Side-chain changes in an antibody Fv modelled against a SIN3 4-like protein

The starting design was an antibody Fv that sat across helix ends and adjoining loops of its target, paired amphipathic helix protein SIN3 4-like from the IRL clade. The target sequence may represent a single domain. All structures and outcomes described here came from computational prediction rather than measurement, and real binding may differ.

Target: MSGSSSANNVISTDDTLVYLDEIKDAFKDEVEKFNDFIEIMRDFKERRIDVEDVASRVKELFKEHEELLMKFNNYLPDEYKISPQ

Starting design: VH: EVQLQESGPSLVKPSQTLSLTCSVTGDSITSNMWSWIRKFPGNKLEYMGYIKPDGSTYYHPSLKSRISITRDTSKNQHYLQLSSVTTEDTATYYCANGGLDYWGEGTLVTVSA VL: DIVLTQSPATLSVTPGDSVSLSCRASQSVIFILHWYQQKSHESPRLLIKYADELDSGIPSRFSGSGSGTDFTLSINSVETEDFGMYFCQQSYLKPFTFGGGTKLEIK

Here is the predicted structure of the unmutated complex.
Amino acid sequence: MSGSSSANNVISTDDTLVYLDEIKDAFKDEVEKFNDFIEIMRDFKERRIDVEDVASRVKELFKEHEELLMKFNNYLPDEYKISPQ
Amino acid sequence: EVQLQESGPSLVKPSQTLSLTCSVTGDSITSNMWSWIRKFPGNKLEYMGYIKPDGSTYYHPSLKSRISITRDTSKNQHYLQLSSVTTEDTATYYCANGGLDYWGEGTLVTVSA
Amino acid sequence: DIVLTQSPATLSVTPGDSVSLSCRASQSVIFILHWYQQKSHESPRLLIKYADELDSGIPSRFSGSGSGTDFTLSINSVETEDFGMYFCQQSYLKPFTFGGGTKLEIK
Repeated sequence: MSGSSSANNVISTDDTLVYLDEIKDAFKDEVEKFNDFIEIMRDFKERRIDVEDVASRVKELFKEHEELLMKFNNYLPDEYKISPQ
Repeated sequence: EVQLQESGPSLVKPSQTLSLTCSVTGDSITSNMWSWIRKFPGNKLEYMGYIKPDGSTYYHPSLKSRISITRDTSKNQHYLQLSSVTTEDTATYYCANGGLDYWGEGTLVTVSA
Repeated sequence: DIVLTQSPATLSVTPGDSVSLSCRASQSVIFILHWYQQKSHESPRLLIKYADELDSGIPSRFSGSGSGTDFTLSINSVETEDFGMYFCQQSYLKPFTFGGGTKLEIK
């Protein structure tokens, strides 16, 4: 949990839970895409991919959901921040 | 259970290439990230790099010109090569998985004339 | 590069004492910080992953806390097998880095 835009950013547990609900809601009619997001997170947790890989796969997954993509940037290092396409 | 074991020479002369092997049992080399870490005298740890399941690699920038991490899937082994070594490369070398929850026993490599 | 600064460098305690070890990052790693123990002549052993998740098989006297730049490893009632080196490590931004370590030694 952490925020963006400063050296000591903190994202609350509540903020993260709200964001996860937003993702789930955005993909409610596209269950396969929500499952893809969960798989990206699991691959990262199990160290099959690194943060750069996460950023790349999330950019593609959220390409039609700019608001979700911008919120994901709060979890990424500045070097890996995703620009909307 | 995943087990890792390093093997290779314990003494290498300056300017030579240090070559180490990591033998992996209990997991397929292609299902995980595999890492090399070294511990210098004085307890300083350095994450040297890794190889991902798709075969792509990452190397610490300070080592990029001298390091190569490769694998042989038929032997379930991955390898470290570090060229042009100096006495500053003297360290204990460890292989590990990507999560660093499984480590080899480590092998001390001394670079000395 | 993210620099992890551990303090104190050495901590001398008696078994039964409770202790806290600090790891401070030069920039936020959100929660992607891990703790390792290394005893003499052994390989490092993962204790805590992602700031506060105890790895499987690690005694419950170990715990982790913190986020952003400030992290703590706590040992409630130190046991004789706990003496050794403790390292923090971040896997948030390449190059991945380790802290300089804290030596936990018997008083």

Residues are numbered sequentially along each chain, not by an antibody scheme. Binder residues carry the prefix VH or VL, and all others belong to the target.

Target Arg47 was surrounded by VH Met33, VH Gly98 and VL His34. Nearby, target Phe44 lay against VL Ile32, and Lys45 met VL Tyr50 and VL Glu53. An acidic patch formed by target Asp50, Glu52 and Asp53 faced VH Tyr50, VH Lys52 and VL Lys94. In CDR-L3, VL Tyr92 and VL Leu93 rested on the target stretch from Tyr75 to Glu79. Each step was made from, and compared with, the best design so far, called the reference.

1. The first step combined VL Ile30→Val + VL Tyr92→Trp + VL Leu93→Asp + VL Phe96→Tyr. VL Tyr92 had hydrogen-bonded to the backbone of target Tyr75 and Leu76, VL Leu93 had lain against Pro77 and Glu79, and the other two had made only glancing contacts. The variant was predicted to bind worse and was dropped. It could not be placed reliably on the target. An aspartate beside target Glu79 may have been repelled, although no change was isolated.

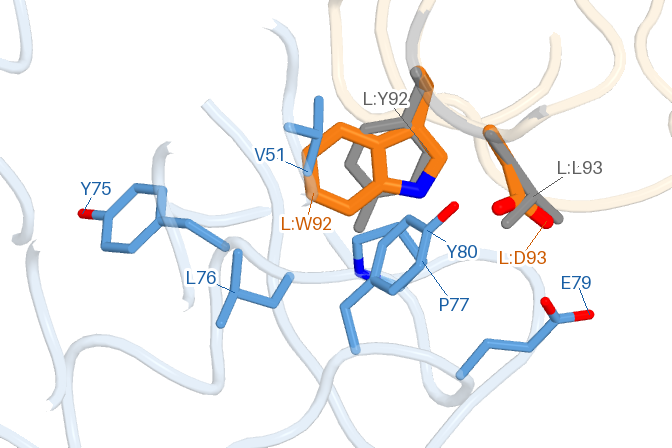
VL Tyr92→Trp + VL Leu93→Asp overlaid on the reference pose near target Tyr75, Pro77 and Glu79, with old side chains gray, new ones orange and target residues blue. Throughout, dashed lines are the polar contacts of just the one model drawn; the text goes by what most predictions agree on, which may be fewer bonds.

2. VL Lys94→Arg replaced a lysine that formed salt bridges with target Asp50 and Glu52. Predicted affinity was about the same, and the reference stood. Arginine kept both bridges and added a hydrogen bond to Tyr80. Elsewhere, VH Pro53 met Arg48, while VL Tyr92 lost its bond to the Tyr75 backbone. Either positive side chain appeared to satisfy the acidic pair.

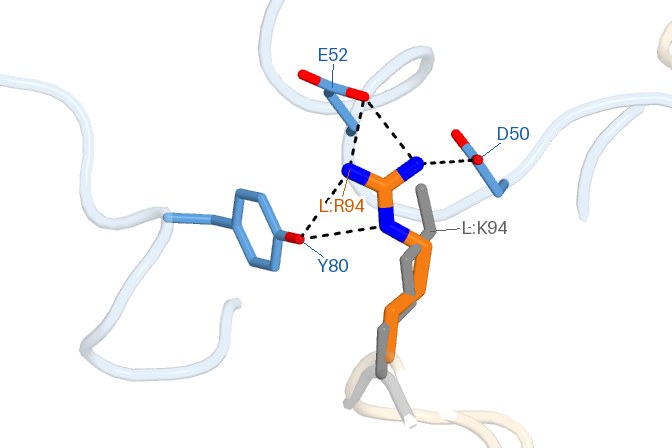
VL Lys94→Arg with target Asp50, Glu52 and Tyr80.

3. This step made VH Asp101→Glu + VL Ile30→Val + VL Asp55→Glu + VL Phe96→Tyr. Neither aspartate had a lasting target contact, while VL Ile30 had grazed Ser2 and Tyr75, and VL Phe96 had grazed Asp50. The variant was predicted to bind about as well as the reference and was not kept. VL Val30 settled against Tyr75, VH Lys52 met Asp50, and VL Ser91 gained a hydrogen bond to Arg47. Tolerance of the two changes shared with step 1 suggested that the earlier loss arose at VL position 92 or 93.

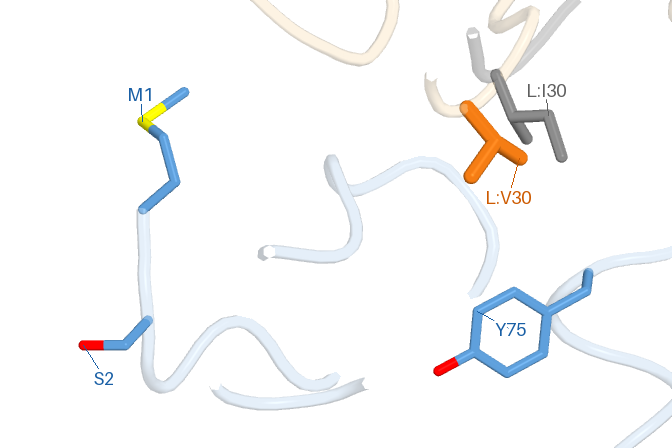
VL Ile30→Val with target Met1, Ser2 and Tyr75.

4. Next came VH Tyr50→Asp + VH Gly99→Tyr + VL Glu53→Ile + VL Tyr92→Leu. The old residues had supplied, respectively, a hydrogen bond to target Asp50, a faint contact with Arg47, a salt bridge to Lys45, and bonds to the backbone of Tyr75 and Leu76. Predicted affinity decreased sharply, and the changes were discarded. No dependable pose emerged. Removing three polar partners while placing a carboxylate near the acidic patch was a plausible cause.

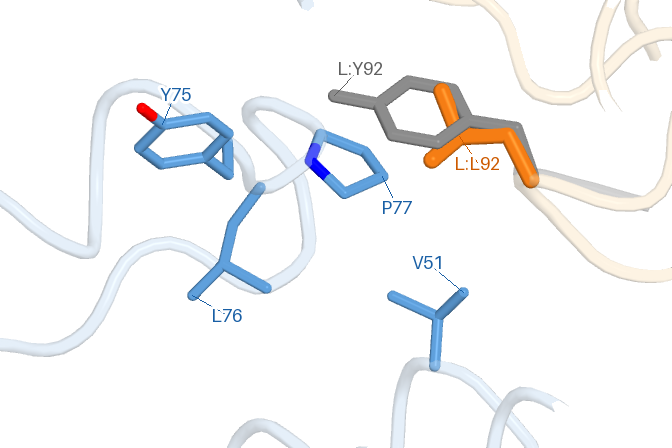
VL Tyr92→Leu overlaid on the reference pose near target Val51, Tyr75, Leu76 and Pro77.

5. VH Tyr50→Ala + VL His34→Arg + VL Ser91→Thr altered the hydrogen-bond partners of target Asp50 and Arg47, along with a serine that brushed Arg47 and Val51. This combination was predicted to bind worse and was set aside. Its position on the target was uncertain. Alanine could not replace the tyrosine hydroxyl, and an arginine beside target Arg47 may have added charge repulsion.

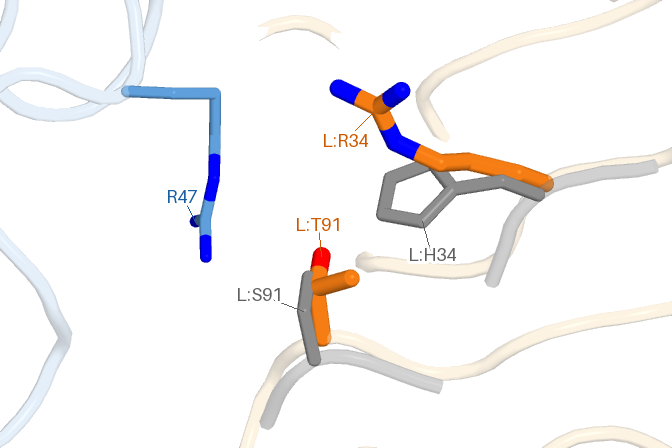
VL His34→Arg + VL Ser91→Thr with target Arg47.

6. VL Leu93→Lys changed the residue lying against target Pro77 and Glu79. Predicted affinity increased, and the variant became the reference. Lysine stayed against Glu79 and formed a salt bridge with it, the pose shifted, and VH Lys52 gained contact with Asp50. Lysine probably suited this site because it offered both a hydrocarbon stem for packing and a charge complementary to the glutamate.

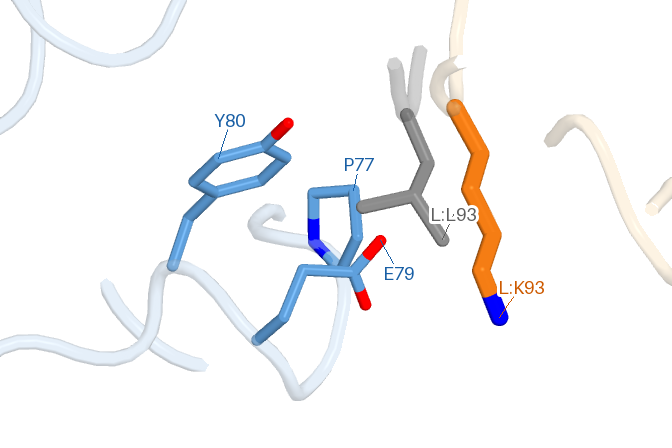
VL Leu93→Lys with target Pro77, Glu79 and Tyr80.

7. VL Lys94→Arg recurred on the new reference, where the lysine still bridged target Asp50 and Glu52. Predicted affinity was essentially unchanged, so lysine stayed. Arginine again preserved the bridges and reached Tyr80, suggesting that this extra hydrogen bond was worth little by itself.

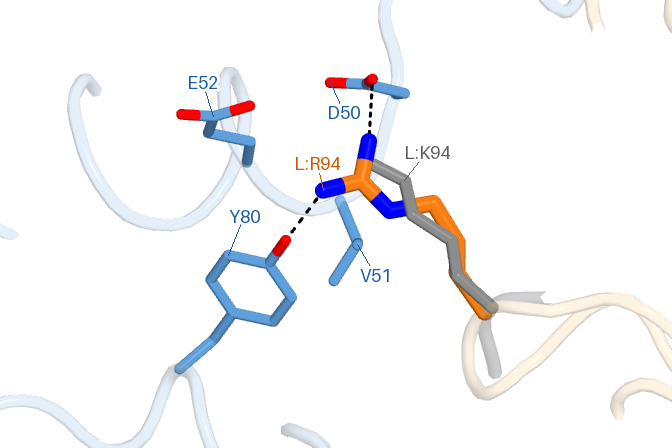
VL Lys94→Arg with target Asp50, Val51, Glu52 and Tyr80.

8. VH Gly99→Met added a side chain in CDR-H3, where glycine had scarcely reached target Arg47. The variant was predicted to bind better and was carried forward. Methionine packed against Arg47, and VH Pro53 gained contact with Arg48. The flexible, nonpolar side chain likely filled space along the arginine that glycine had left open.

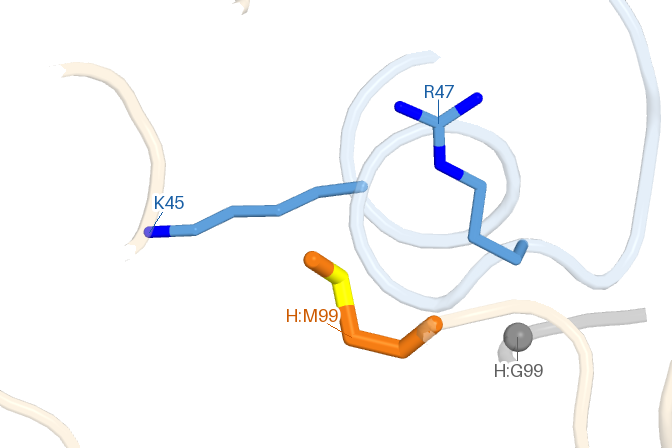
VH Gly99→Met with target Lys45 and Arg47.

9. VL Ile32→Leu exchanged the CDR-L1 residue touching target Phe44 for its isomer. Predicted affinity stayed level, and the change was not adopted. Leucine also lay against Phe44, while VH Met33 lost a contact with Arg48. The site seemed indifferent to where the side chain branched.

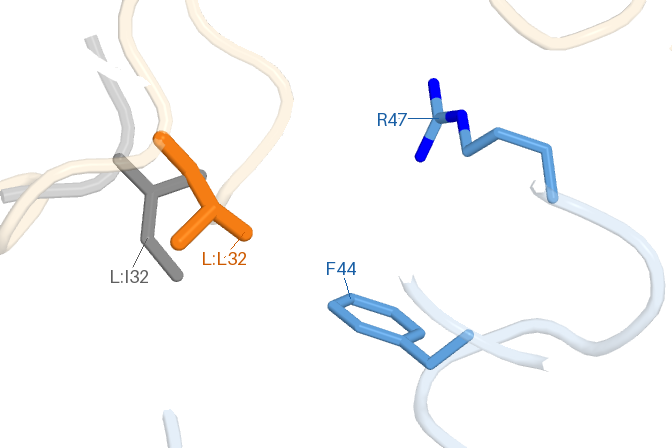
VL Ile32→Leu with target Phe44 and Arg47.

10. VL Tyr50→Arg replaced a CDR-L2 tyrosine that rested on target Lys45 and hydrogen-bonded to its backbone. Predicted affinity decreased, and tyrosine was retained. Arginine still touched Lys45 but lacked the backbone bond and brought two positive charges together. The pose shifted and the salt bridge from VL Glu53 to Lys45 broke, although VH Gly98 gained a backbone hydrogen bond to Arg47. Repulsion and the lost polar contacts probably outweighed that gain.

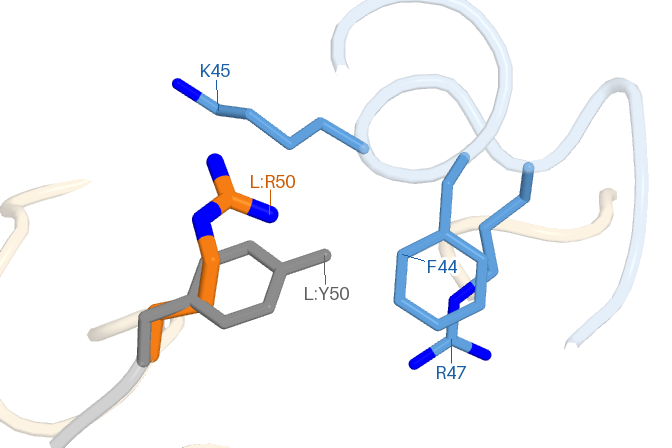
VL Tyr50→Arg with target Phe44, Lys45 and Arg47.

11. This step joined VL Ile30→Leu + VL Ala51→Ile + VL Lys94→Arg + VL Phe96→Tyr. In the reference, VL Ile30 touched target Tyr75, VL Ala51 had no persistent contact, VL Lys94 bridged Asp50 and Glu52, and VL Phe96 skimmed Arg47. The combination was predicted to bind better, and all four changes entered the reference. VL Leu30 remained on Tyr75, VL Ile51 stayed clear of the target, VL Arg94 added its bond to Tyr80, and VL Tyr96 lightly touched Arg47 and Asp50. These contacts did not readily explain the gain, since the arginine alone had twice been neutral.

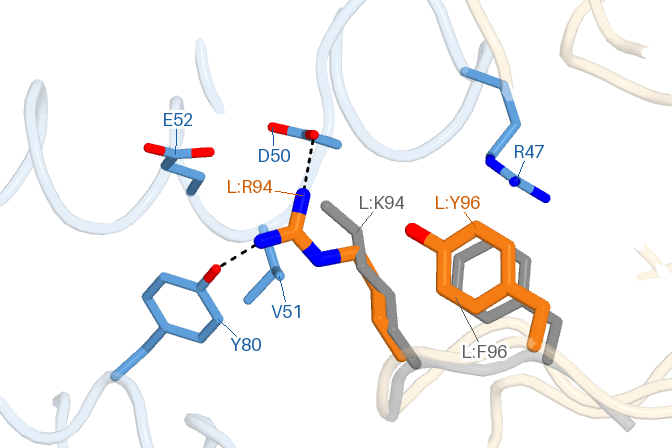
VL Lys94→Arg + VL Phe96→Tyr with target Arg47, Asp50, Glu52 and Tyr80.

12. The changes were VH Met99→Gly + VL Leu30→Val + VL Lys93→Asp + VL Arg94→Lys. VH Met99 had lain against target Glu46 and Arg47, VL Leu30 against Tyr75 and VL Lys93 against Pro77, while VL Arg94 had engaged Asp50, Glu52 and Tyr80. The variant was predicted to bind far worse and was rejected. It had no well-defined pose. Likely contributors were the lost methionine packing and the negative charge near Glu79, the latter shared with step 1, but their effects could not be separated.

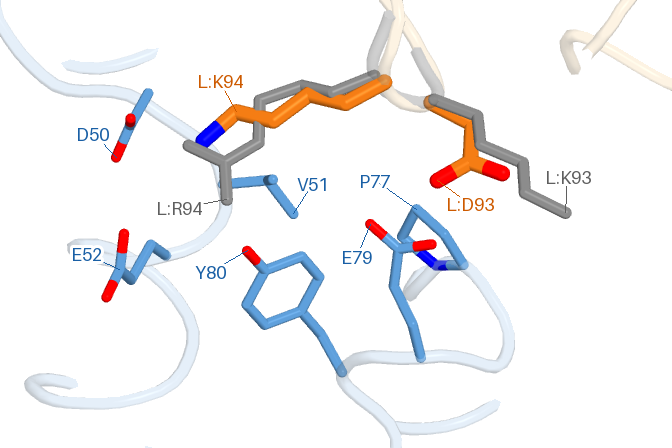
VL Arg94→Lys + VL Lys93→Asp overlaid on the reference pose near target Asp50, Glu52, Pro77, Glu79 and Tyr80.

13. VL Ile32→Ala + VL Asp55→Glu + VL Ser91→Thr followed. The isoleucine had packed against target Phe44, the aspartate had no stable contact, and the serine had hydrogen-bonded to Arg47. Predicted affinity increased, making this variant the reference. VL Ala32 and VL Glu55 made no lasting contacts, VL Thr91 only grazed Arg47, and VH Lys52 lost its packing against Asp53. However, VL Tyr96 now hydrogen-bonded to Arg47. A better fit around that arginine was possible, but the contacts, mostly losses, left the cause unclear.

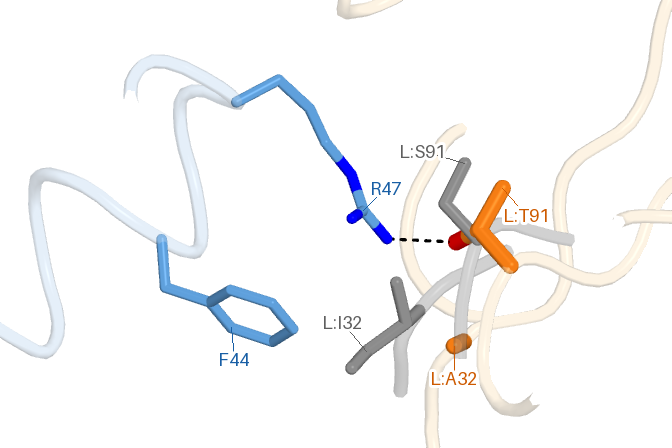
VL Ser91→Thr + VL Ile32→Ala with target Phe44 and Arg47.

14. VL Tyr92→Glu replaced a side chain that covered target Tyr75 and Pro77 and bonded to the Leu76 backbone. The variant was predicted to bind worse and was not kept. Glutamate found no steady partner and the pose shifted, with VL Leu30 leaving Tyr75 and VL Tyr96 losing its bond to Arg47. New contacts from VH Met33 and VH Lys52 to the acidic patch did not compensate. The tyrosine probably anchored this edge of the interface in a way that a smaller, charged residue could not.

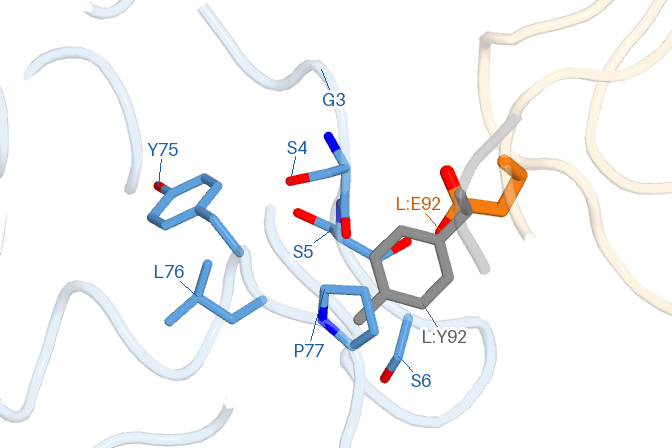
VL Tyr92→Glu with target Gly3 to Ser6, Tyr75, Leu76 and Pro77.

15. VH Tyr50→Lys changed the CDR-H2 residue that both touched and hydrogen-bonded to target Asp50. Predicted affinity decreased greatly, and the reference stood. The Fv could no longer be positioned with confidence. Although lysine might seem a natural partner for aspartate, the result suggested that charge could not substitute for the rigid ring and well-placed hydroxyl.

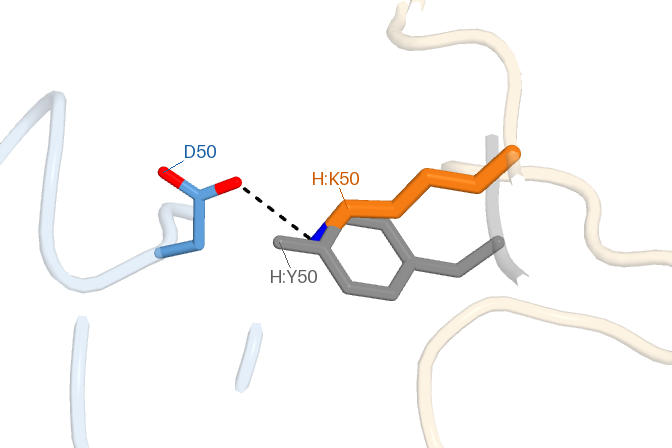
VH Tyr50→Lys with target Asp50.

16. This step combined VL Leu30→Val + VL Asp52→Tyr + VL Glu53→Asp + VL Tyr92→Pro. VL Leu30 had touched target Ile11 and Tyr75, VL Asp52 had no regular partner, VL Glu53 had bridged Lys45, and VL Tyr92 had held Tyr75 to Pro77. The variant was predicted to bind much worse and was discarded. VL Val30 instead met Asn8 and VL Pro92 met Phe44, while VL Asp53 kept the salt bridge and VL Tyr52 stayed off the target. Arg47 gained a bond from the VH Gly98 backbone but lost the one from VL Tyr96. Loss of the VL Tyr92 contacts, perhaps with distortion of CDR-L3 by proline, was a likely but unisolated cause.

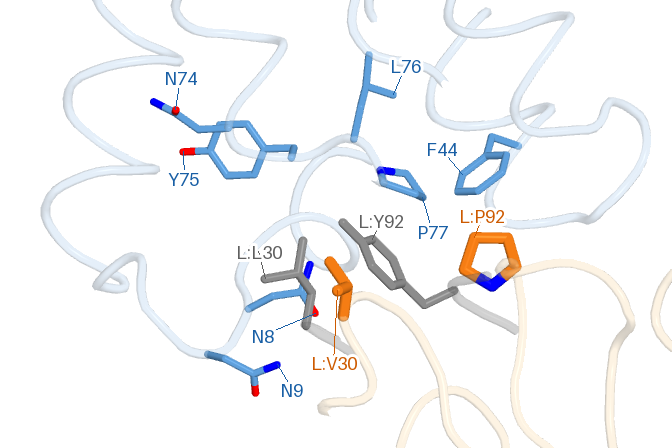
VL Tyr92→Pro + VL Leu30→Val with target Asn8, Phe44, Tyr75, Leu76 and Pro77.

The best design overall came from step 13 and carried the changes of steps 6, 8, 11 and 13. It was predicted to bind far better than the starting design, and its interface was modelled with moderate confidence.

Final design: VH: EVQLQESGPSLVKPSQTLSLTCSVTGDSITSNMWSWIRKFPGNKLEYMGYIKPDGSTYYHPSLKSRISITRDTSKNQHYLQLSSVTTEDTATYYCANGMLDYWGEGTLVTVSA VL: DIVLTQSPATLSVTPGDSVSLSCRASQSVLFALHWYQQKSHESPRLLIKYIDELESGIPSRFSGSGSGTDFTLSINSVETEDFGMYFCQQTYKRPYTFGGGTKLEIK

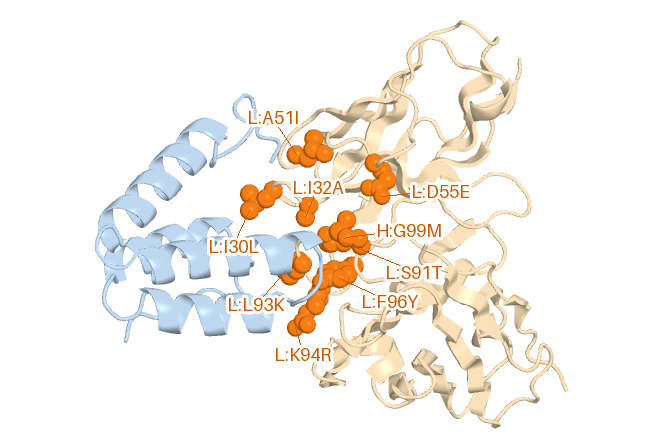
The final complex, with the target pale blue, the binder pale orange and side chains that differ from the start shown as orange spheres.

Against this target, the predictions favored three tyrosines that combined packing with a hydrogen bond: VH Tyr50 on target Asp50, VL Tyr50 on Lys45, and VL Tyr92 on Tyr75 to Pro77. Replacing any one alone with a charged residue decreased predicted affinity, most severely at VH position 50.

Around these anchors, the predictions favored complementary charge, with lysine at VL position 93 facing target Glu79 and either lysine or arginine at VL position 94 facing Asp50 and Glu52. VH Lys52 and VL Glu53 supplied further salt bridges but were never changed alone. Beside target Arg47, methionine was preferred to glycine at VH position 99. Leucine at VL position 30 and tyrosine at VL position 96 had support only in combinations, and packing against Phe44 from VL position 32 appeared dispensable. The predictions argued against removing the anchoring tyrosines, against positive charge beside target Lys45 and, less certainly, against positive charge beside Arg47 or negative charge beside Glu79.